# Designing a minibinder against a CATRA-associated small protein

The target is the CATRA-Associated Small Protein domain-containing protein from Pseudofrankia.

Target sequence: MGSSPVPADNREQALLTLSLARRWRLSAEQWDEVNKTLTELWKALRAGNPAAFAEAADDLLFFGPPREVTDVDGTVVEPAPGKIQERLNTLIHTLTDPSASLAPSDSRHPDRTKP

Starting binder sequence: SREEREREEEIEVIEELISLLEEYIDALENGSSEEEERRVSFRIMVIIQMADFPDISHIARKLYKILKNRGGDELIEELKEVLEELKELLKELQ

Here is the predicted structure of the unmutated complex.
Amino acid sequence: MGSSPVPADNREQALLTLSLARRWRLSAEQWDEVNKTLTELWKALRAGNPAAFAEAADDLLFFGPPREVTDVDGTVVEPAPGKIQERLNTLIHTLTDPSASLAPSDSRHPDRTKP
Amino acid sequence: SREEREREEEIEVIEELISLLEEYIDALENGSSEEEERRVSFRIMVIIQMADFPDISHIARKLYKILKNRGGDELIEELKEVLEELKELLKELQ
């Protein structure tokens, strides 16, 4: 079995971070950076690159404010936009059910040889 | 009592943060692997995002700001300042 290339500890930490991210309130600019980091996390997961996965999960966590989230510096914060919420949910689902992620027939044909 | 259980939970969280900060500072000072530094800082960040104790709120905010800029020249010094704040808070709660 053991079919996941990313170690269980790394996956558990990413799951925790993604769960926390669903509750974050961040600026639009910060959500843009989160979105880029989610892309890197997804790429590392698909590539089976544990180091890149751990780095992306770490970067992701560090966007997260403490639980007493109040924007006192005048920056407008918001919950995750719907698109990012969907990406968070998809990643959580994929990491919770490795058989679903490792059978990515729906997404395993990005055209790597042609645009 | 409920108050005693809540205080005990808060003390446990503070003790864990202290232990993790000591571990993180040691890793930074001794040039531990990047993976070890990430492991420890990750756990610190999880705790400050999950903890729901008003006494810790100020410290959690400081840690958040410090850890967002990890890699700065003053990281170790700032972490040591927070470590001392946590130790003072622990003494007050015990």
């Amino acid at each position: 079995m053991g079919s996941s290339p990313v170690p269980a500890d790394n996956r558990e930490q990413a799951l925790l971070t993604l769960s926390l991210a669903r509750r974050w309130r961040l600026s639009a600019e910060q959500w843009d950076e989160v979105n880029k980091t989610l892309t890197e996390l997804w790429k590392a997961l698909r590539a089976g690159n544990p180091a890149a996965f751990a780095e992306a999960a770490d970067d992701l966590l560090f966007f997260g404010p403490p639980r007493e989230v109040t924007d006192v510096d005048g920056t407008v914060v918001e919950p995750a936009p719907g698109k990012i919420q969907e990406r968070l949910n998809t990643l959580i689902h994929t990491l919770t059910d490795p058989s679903a992620s490792l059978a990515p027939s729906d997404s395993r044909h990005p055209d790597r040889t042609k645009p | 009592s409920r108050e005693e259980r809540e205080r005990e939970e808060e003390i446990e969280v503070i003790e864990e943060l202290i232990s993790l900060l000591e571990e993180y500072i040691d890793a930074l000072e001794n040039g531990s692997s990047e993976e070890e530094e990430r492991r420890v800082s990750f756990r610190i960040m999880v705790i400050i995002q999950m903890a729901d104790f008003p006494d810790i709120s100020h410290i959690a905010r400081k840690l958040y700001k410090i850890l967002k800029n990890r890699g700065g020249d003053e990281l170790i010094e700032e972490l040591k300042e927070v470590l001392e704040e946590l130790k003072e808070l622990l003494k007050e709660l015990q």

All structures and binding outcomes described here are computed predictions, not measurements.

## 1. Position 64

The first mutant changes binder tyrosine 64 to arginine, and predicted affinity is lower. The tyrosine hydrogen-bonds to the backbone of target Phe63 and lies against the target loop from Phe63 to Pro66. With arginine, the binder cannot be placed reliably. Losing the ring's fit against the loop may contribute, but there are no new contacts to interpret. The starting sequence remains the working design.

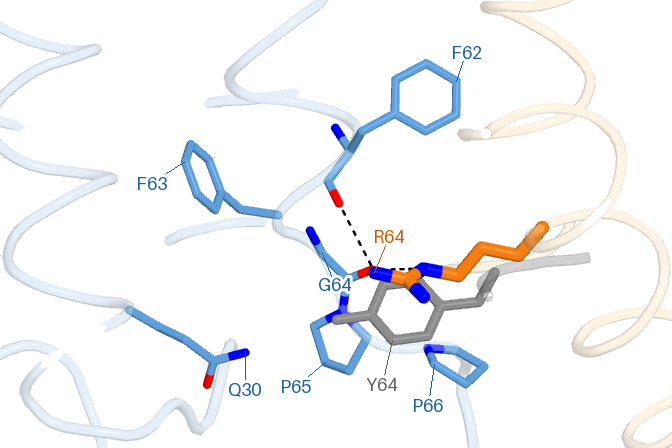
Binder tyrosine 64 (gray) to arginine (orange), with target residues in blue, including Phe63, Gly64, Pro65 and Pro66. Throughout, dashed lines are the polar contacts of just the one model drawn; the discussion ignores those that don't recur across predictions.

## 2. Positions 38, 48 and 57

Binder arginine 38 to glutamine, isoleucine 48 to arginine and serine 57 to glutamate together give a far inferior score. Originally, binder Arg38 rests on target Asp58, Ile48 grazes target Pro66 and Arg67, and Ser57 grazes target Glu68. The mutant has no dependable binding geometry. Placing arginine near arginine and glutamate near glutamate could cause repulsion, though no single mutation can be blamed.

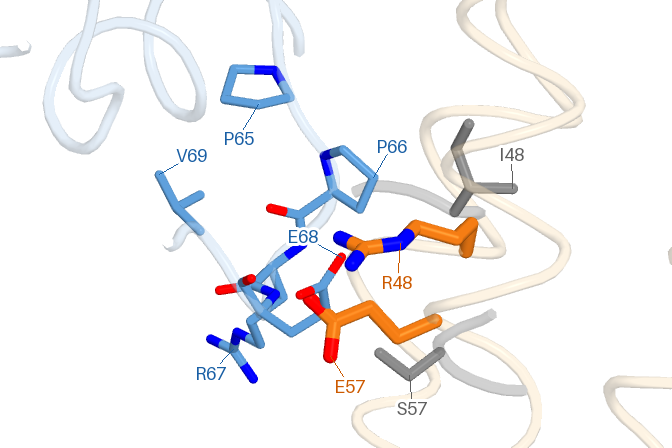
Binder isoleucine 48 to arginine and serine 57 to glutamate, overlaid on the earlier design's pose near target Pro66, Arg67 and Glu68.

## 3. Position 39

With binder arginine 39 changed to asparagine, predicted affinity is essentially unchanged. The arginine has no lasting contact with the target, and the asparagine only brushes target Gln13. So light a touch seems to add little, and the mutation is not kept.

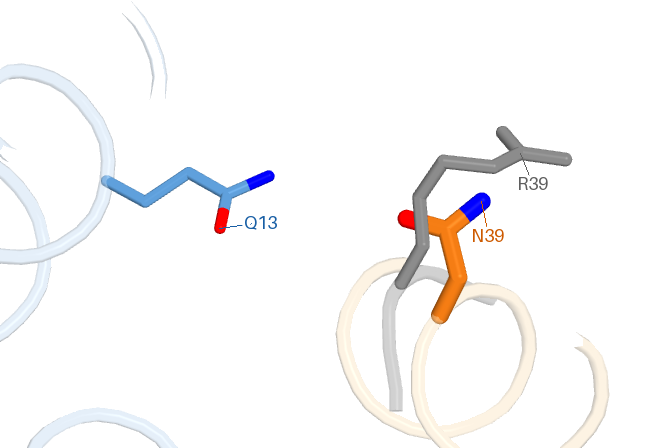
Binder arginine 39 to asparagine, beside target Gln13.

## 4. Positions 46, 50 and 70

This mutant changes binder valine 46 to tryptophan, methionine 50 to tryptophan and arginine 70 to methionine. Predicted affinity is much lower. In the working design, Val46 sits against target Leu16 and Leu61, Met50 lightly touches target Leu20 and Arg67, and Arg70 forms salt bridges to target Asp58 and Asp59. No reliable complex emerges for the mutant. The large rings may crowd the leucine surface, and methionine cannot pair with the aspartates.

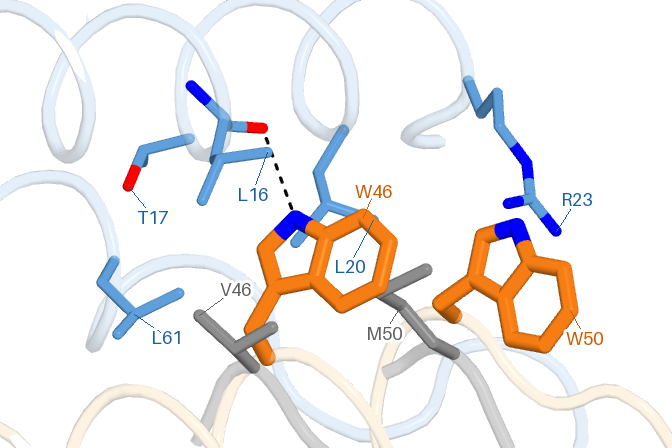
Binder valine 46 and methionine 50 to tryptophan, near target Leu16, Leu20 and Leu61.

## 5. Positions 39, 41 and 57

Binder arginine 39 to asparagine, serine 41 to arginine and serine 57 to leucine together yield higher predicted affinity. Where Ser41 only grazes target Phe62, Arg41 packs against that ring and forms a salt bridge with target Asp58. Arginine suits such a site, having a hydrocarbon stem and a positive tip. Binder Asn39 now hydrogen-bonds to target Gln13, while Leu57 stays at the margin, near target Arg67 and Glu68.

Binder Phe42 and Met50 also settle against target Leu16 and Leu20, respectively. Since Asn39 alone makes no difference, Arg41 is a plausible source of the gain, but it is not tested alone. All three mutations enter the working design.

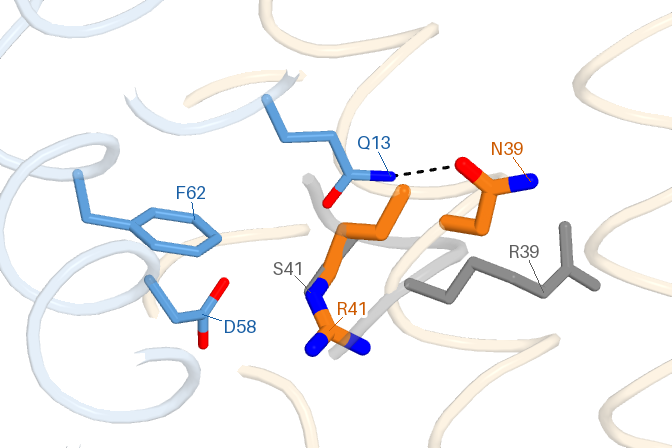
Binder serine 41 to arginine and arginine 39 to asparagine, with target Gln13, Asp58 and Phe62.

## 6. Positions 41, 45 and 61

Changing binder arginine 41 to tyrosine, methionine 45 to valine and arginine 61 to histidine leaves the score about level. Tyr41 replaces the salt bridge to target Asp58 with a hydrogen bond and still covers target Phe62. Val45 keeps the methionine's contacts with target Leu61 and Phe62. Binder position 61 shifts from target Val69 to Pro66, and binder Val46 loses target Leu16. The replacements appear to do roughly equivalent jobs, and none is kept.

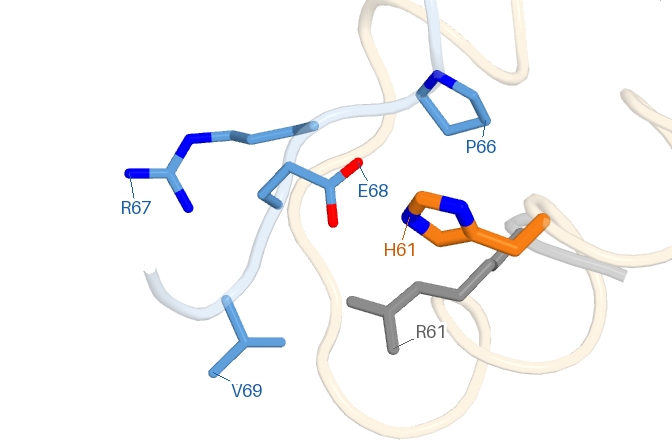
Binder arginine 61 to histidine, along target Pro66 to Val69.

## 7. Positions 42, 49 and 64

Binder phenylalanine 42 to tyrosine, glutamine 49 to leucine and tyrosine 64 to leucine make a mutant with far lower predicted affinity. Tyr42 gains hydrogen bonds to target Thr17 and the Gln13 backbone but loses target Leu16. Leu49 cannot make the glutamine's hydrogen bonds to target Trp24 and the backbone of Leu61 and Gly64. Binder Leu64 loses the tyrosine's bond to the target Phe62 backbone and touches only Pro66.

Exposed backbone groups need polar partners, so covering them with leucines is probably costly. A new bond from binder Lys68 to the target Phe62 backbone does not rescue the mutant.

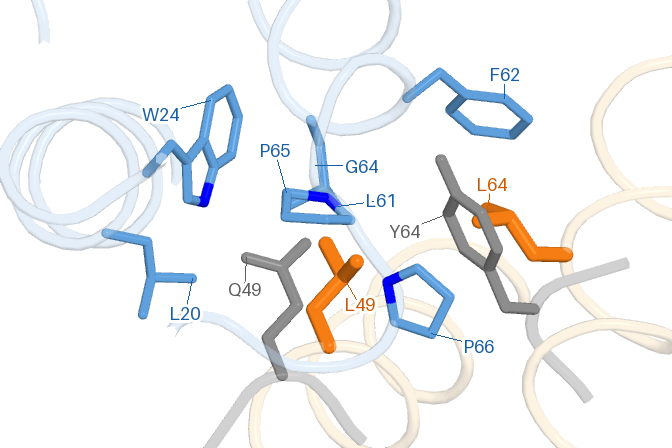
Binder glutamine 49 and tyrosine 64 to leucine, with target Trp24, Leu61, Phe62, Gly64 and Pro66.

## 8. Position 64

Binder tyrosine 64 to lysine is superior by the score. The tyrosine hydrogen-bonds to the backbone of target Phe62, whereas lysine bonds to the backbone of target Phe62, Gly64 and Pro66, with its stem against Phe62 and Pro66. Its compact ammonium group can donate hydrogen bonds in several directions, which probably suits the carbonyls where the target helix gives way to a loop.

Nearby, binder Ile48 gains target Pro66, and binder Arg61 bonds to the target Arg67 backbone. Some contacts go, including binder Gln49's bond to target Gly64. Lys64 joins the working design.

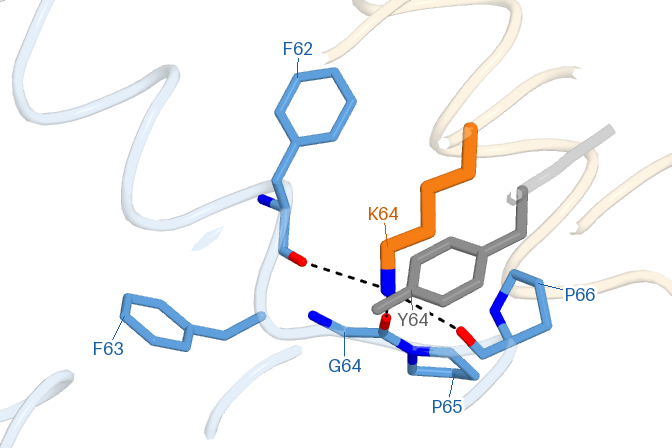
Binder tyrosine 64 to lysine, beside target Phe62, Gly64 and Pro66.

## 9. Positions 50, 61 and 68

Predicted affinity holds roughly steady when the binder takes methionine 50 to isoleucine, arginine 61 to glutamate and lysine 68 to histidine. Ile50 grazes target Leu20 much as methionine does. Glu61 keeps target Pro66 but loses Val69 and the bond to the Arg67 backbone. His68 stays on target Phe62 and adds a hydrogen bond to target Glu68, while binder Gln49 exchanges its bond to target Leu61 for packing on Leu20. Gains and losses may cancel, and the working design stands.

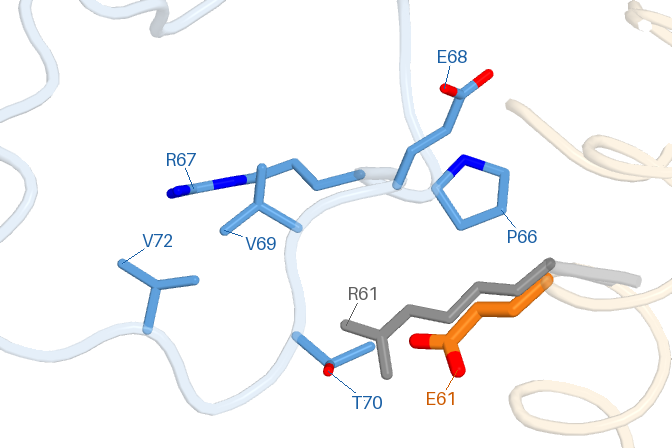
Binder arginine 61 to glutamate, near target Pro66, Arg67, Glu68 and Val69.

## 10. Positions 35, 45 and 50

The mutant with binder glutamate 35 to leucine, methionine 45 to tyrosine and methionine 50 to aspartate is far inferior by the score. Leu35 gains just a faint contact with target Asn10. Tyr45 retains target Leu61 and Phe62 and adds a bond to the Phe62 backbone. Asp50 loses touch with target Leu20, and binder Ile48 leaves target Pro66. These modest changes do not fully explain the drop, though a charge beside the leucine surface or extra bulk at position 45 could be responsible.

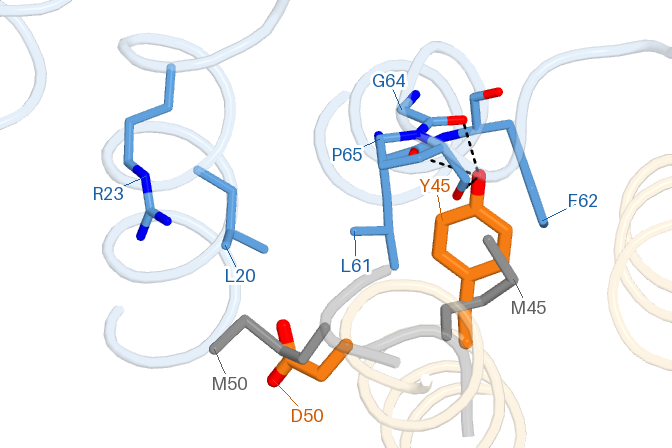
Binder methionine 45 to tyrosine and methionine 50 to aspartate, with target Leu20, Leu61 and Phe62.

## 11. Positions 49, 57 and 61

Here binder glutamine 49 to arginine, leucine 57 to lysine and arginine 61 to methionine give much lower predicted affinity. Arg49 still bonds to the backbone of target Leu61 but loses Trp24, Gly64 and Pro65. Lys57 makes no lasting contact, and Met61 merely brushes target Pro66, giving up Arg67 and Val69. Binder Ile48 and Lys64 also lose interactions with target Pro66. The hold on the whole loop seems to loosen, perhaps partly because arginine is too long for the glutamine's site.

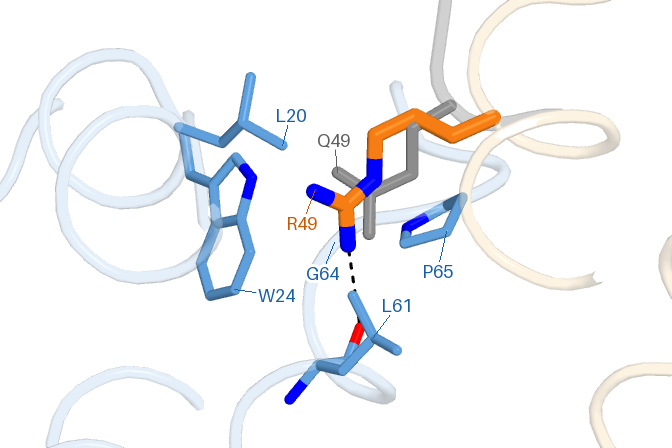
Binder glutamine 49 to arginine, with target Trp24, Leu61, Gly64 and Pro65.

## 12. Position 2

Binder arginine 2 to tyrosine makes no appreciable difference to the score. This position is at the start of the binder's first helix, where neither side chain engages the target. The mutation is not kept.

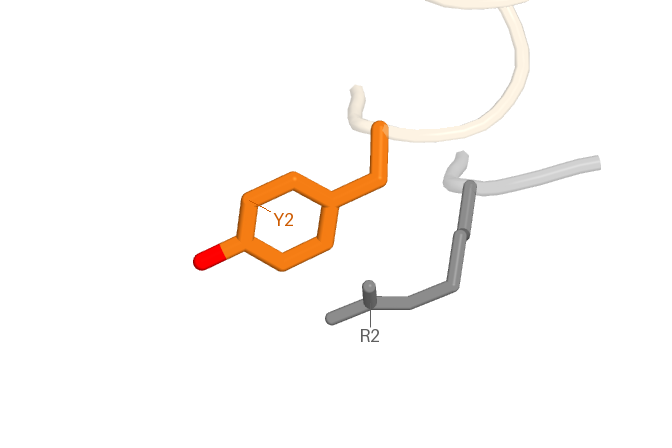
Binder arginine 2 to tyrosine, with no target residue close enough to show.

## 13. Position 64

When binder lysine 64 is changed to arginine, predicted affinity is lower. Arginine keeps the bonds to the backbone of target Phe62 and Gly64 but loses both the bond and the packing at Pro66. Binder Ile48 and Arg61 lose loop contacts too. Positive charge is evidently not enough: the broad, flat guanidinium group probably fits this site less well than lysine's small tip, consistent with the first mutant. Lys64 stays.

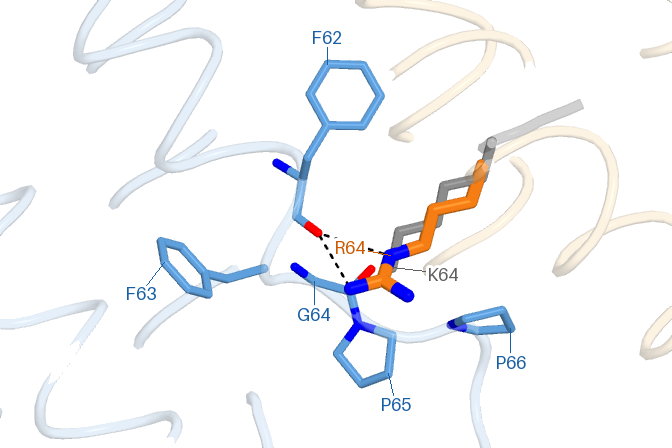
Binder lysine 64 to arginine, beside target Phe62, Gly64 and Pro66.

## 14. Positions 42, 61 and 70

Binder phenylalanine 42 to leucine, arginine 61 to tryptophan and arginine 70 to asparagine are together inferior by the score. Leu42 keeps target Gln13 but trades Leu16 for Leu61. Trp61 lies on target Pro65 and Pro66, giving up Val69 and the Arg67 backbone. Asn70 loses the salt bridges to target Asp58 and Asp59, and binder Asn39 loses its bond to target Gln13. Binder Ile48, Asp52 and Ala60 find new loop contacts, but these apparently fail to compensate.

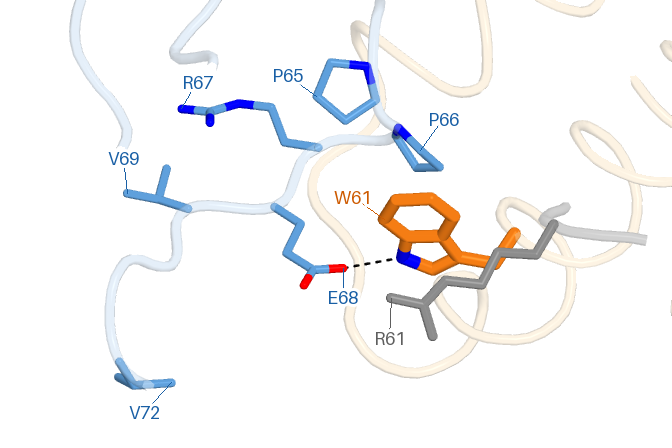
Binder arginine 61 to tryptophan, with target Pro65, Pro66, Arg67 and Val69.

## 15. Positions 67, 68 and 70

Lower predicted affinity follows from binder leucine 67 to isoleucine, lysine 68 to methionine and arginine 70 to serine. Ile67 and Met68 both preserve contact with target Phe62. Ser70, short and neutral, no longer reaches target Asp58 or Asp59, and binder Arg61 slips off target Val69. The missing salt bridges are the likeliest cause, since they also vanish in the previous mutant, but neither mutant isolates them.

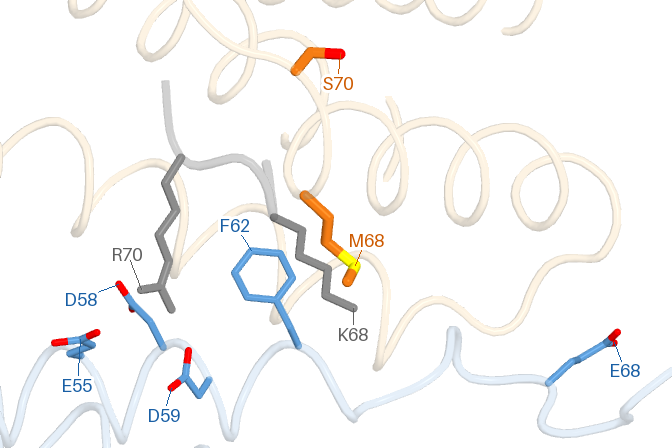
Binder lysine 68 to methionine and arginine 70 to serine, near target Asp58, Asp59, Phe62 and Glu68.

## 16. Positions 34, 38 and 62

Changing binder glutamate 34 to lysine, arginine 38 to asparagine and lysine 62 to glutamate gives higher predicted affinity. None of the new side chains holds a contact with the target, and of the old ones only Arg38 does, resting on target Ala54. The contacts do not explain the gain, which might reflect the binder's charge distribution or conformation. All three mutations pass into the working design.

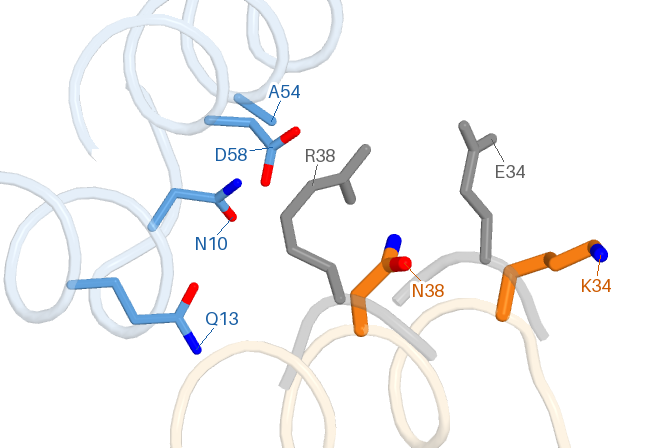
Binder arginine 38 to asparagine and glutamate 34 to lysine, with target Asn10, Gln13, Ala54 and Asp58.

## 17. Position 58

The score is much the same after binder histidine 58 to glutamate. The histidine has no lasting target contact, and the glutamate only skims target Val69. A carboxylate has little to offer a nonpolar side chain, and the histidine stays.

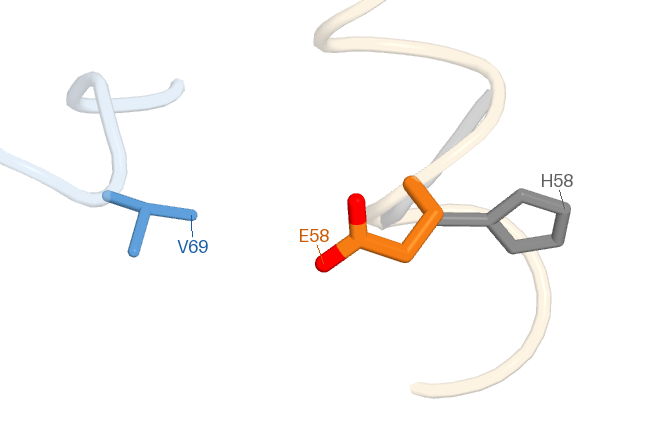
Binder histidine 58 to glutamate, near target Val69.

## 18. Positions 38, 54 and 61

With binder asparagine 38 to arginine, proline 54 to alanine and arginine 61 to phenylalanine, predicted affinity is far lower. Arg38 regains target Ala54, while binder position 54 stays clear of the target. Phe61 keeps target Pro66 and Val69 but cannot bond to the Arg67 backbone.

Elsewhere, binder Lys64 loses its bond to target Phe62, binder Ile48 and Gln49 lose packing on the target prolines, and binder Asp52 comes close to the like-charged target Glu68. This suggests a shifted fit along the loop, possibly because removing the proline alters the start of the binder's third helix.

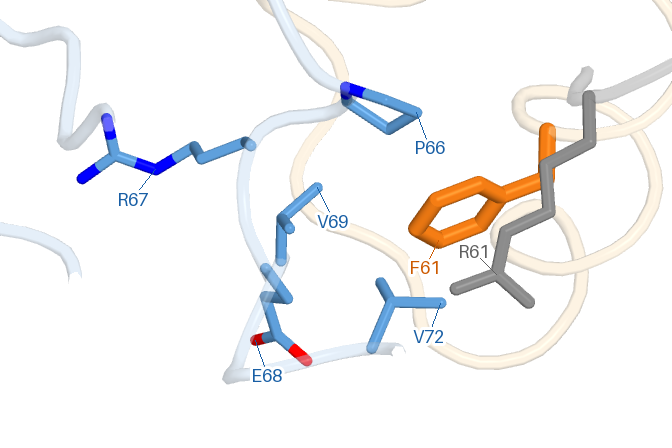
Binder arginine 61 to phenylalanine, with target Pro66, Arg67 and Val69.

## 19. Position 31

Binder glycine 31 to asparagine leaves predicted affinity about where it is. The position lies in a binder loop, and neither residue engages the target. A salt bridge appears between binder Lys68 and target Glu68 without evident benefit, and the mutation is not kept.

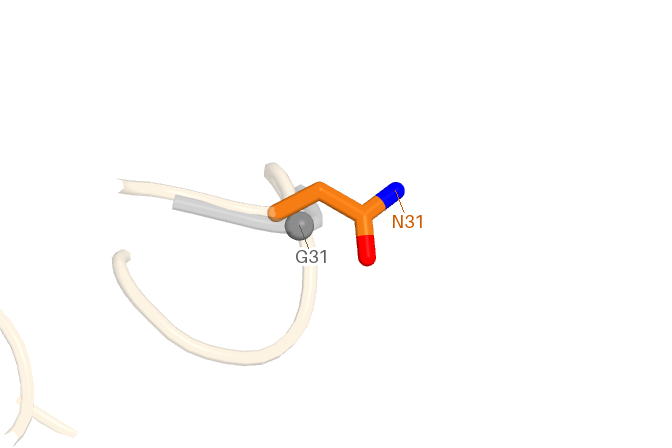
Binder glycine 31 to asparagine, with no target residue near enough to show.

## The final design and what the target favors

The best design is mutant 16, which carries Lys34, Asn38, Asn39, Arg41, Leu57, Glu62 and Lys64. Its predicted affinity is far higher than that of the starting binder, and its interface is modelled with confidence.

Final binder sequence: SREEREREEEIEVIEELISLLEEYIDALENGSSKEEENNVRFRIMVIIQMADFPDILHIARELKKILKNRGGDELIEELKEVLEELKELLKELQ

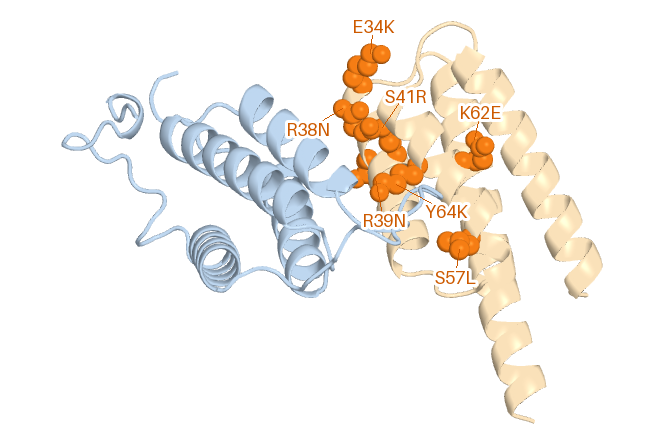
The final complex, with the target pale blue, the binder pale orange and the side chains that differ from the start as orange spheres.

The predictions favor nonpolar side chains over the target's helical surface. Binder Phe42, Met45, Val46 and Met50 cover target Leu16, Leu20, Leu61 and Phe62, with binder Leu67 and the stem of Lys68 also on Phe62. Mutants with Val45 or Ile50 hold their score. Those with aromatic rings at 45, 46 or 50, aspartate at 50, or a replacement for Phe42 are inferior, although always alongside other mutations.

At the target loop, the predictions favor well-fitted hydrogen-bond donors. The clearest evidence is for binder Lys64, which engages the backbone of target Phe62, Gly64 and Pro66 and outscores both tyrosine and arginine. Binder Gln49, bridging target Trp24 and the Leu61 backbone, also looks worth keeping, as both mutants lacking it are far inferior. Binder Ile48 and Arg61 follow the loop from target Pro66 to Val69. Mutants with histidine or glutamate at binder position 61 hold level, while those with nonpolar replacements do not.

Near target Asp58 and Phe62, the predictions favor a side chain at binder position 41 that offers both packing and a polar tip, as arginine does and tyrosine may. They also lean toward keeping binder Arg70: its salt bridges are not steady features of the final complex, but every mutant without it is inferior. Overall, they argue against adding bulk over the target leucines or trading the loop's hydrogen bonds for nonpolar contact.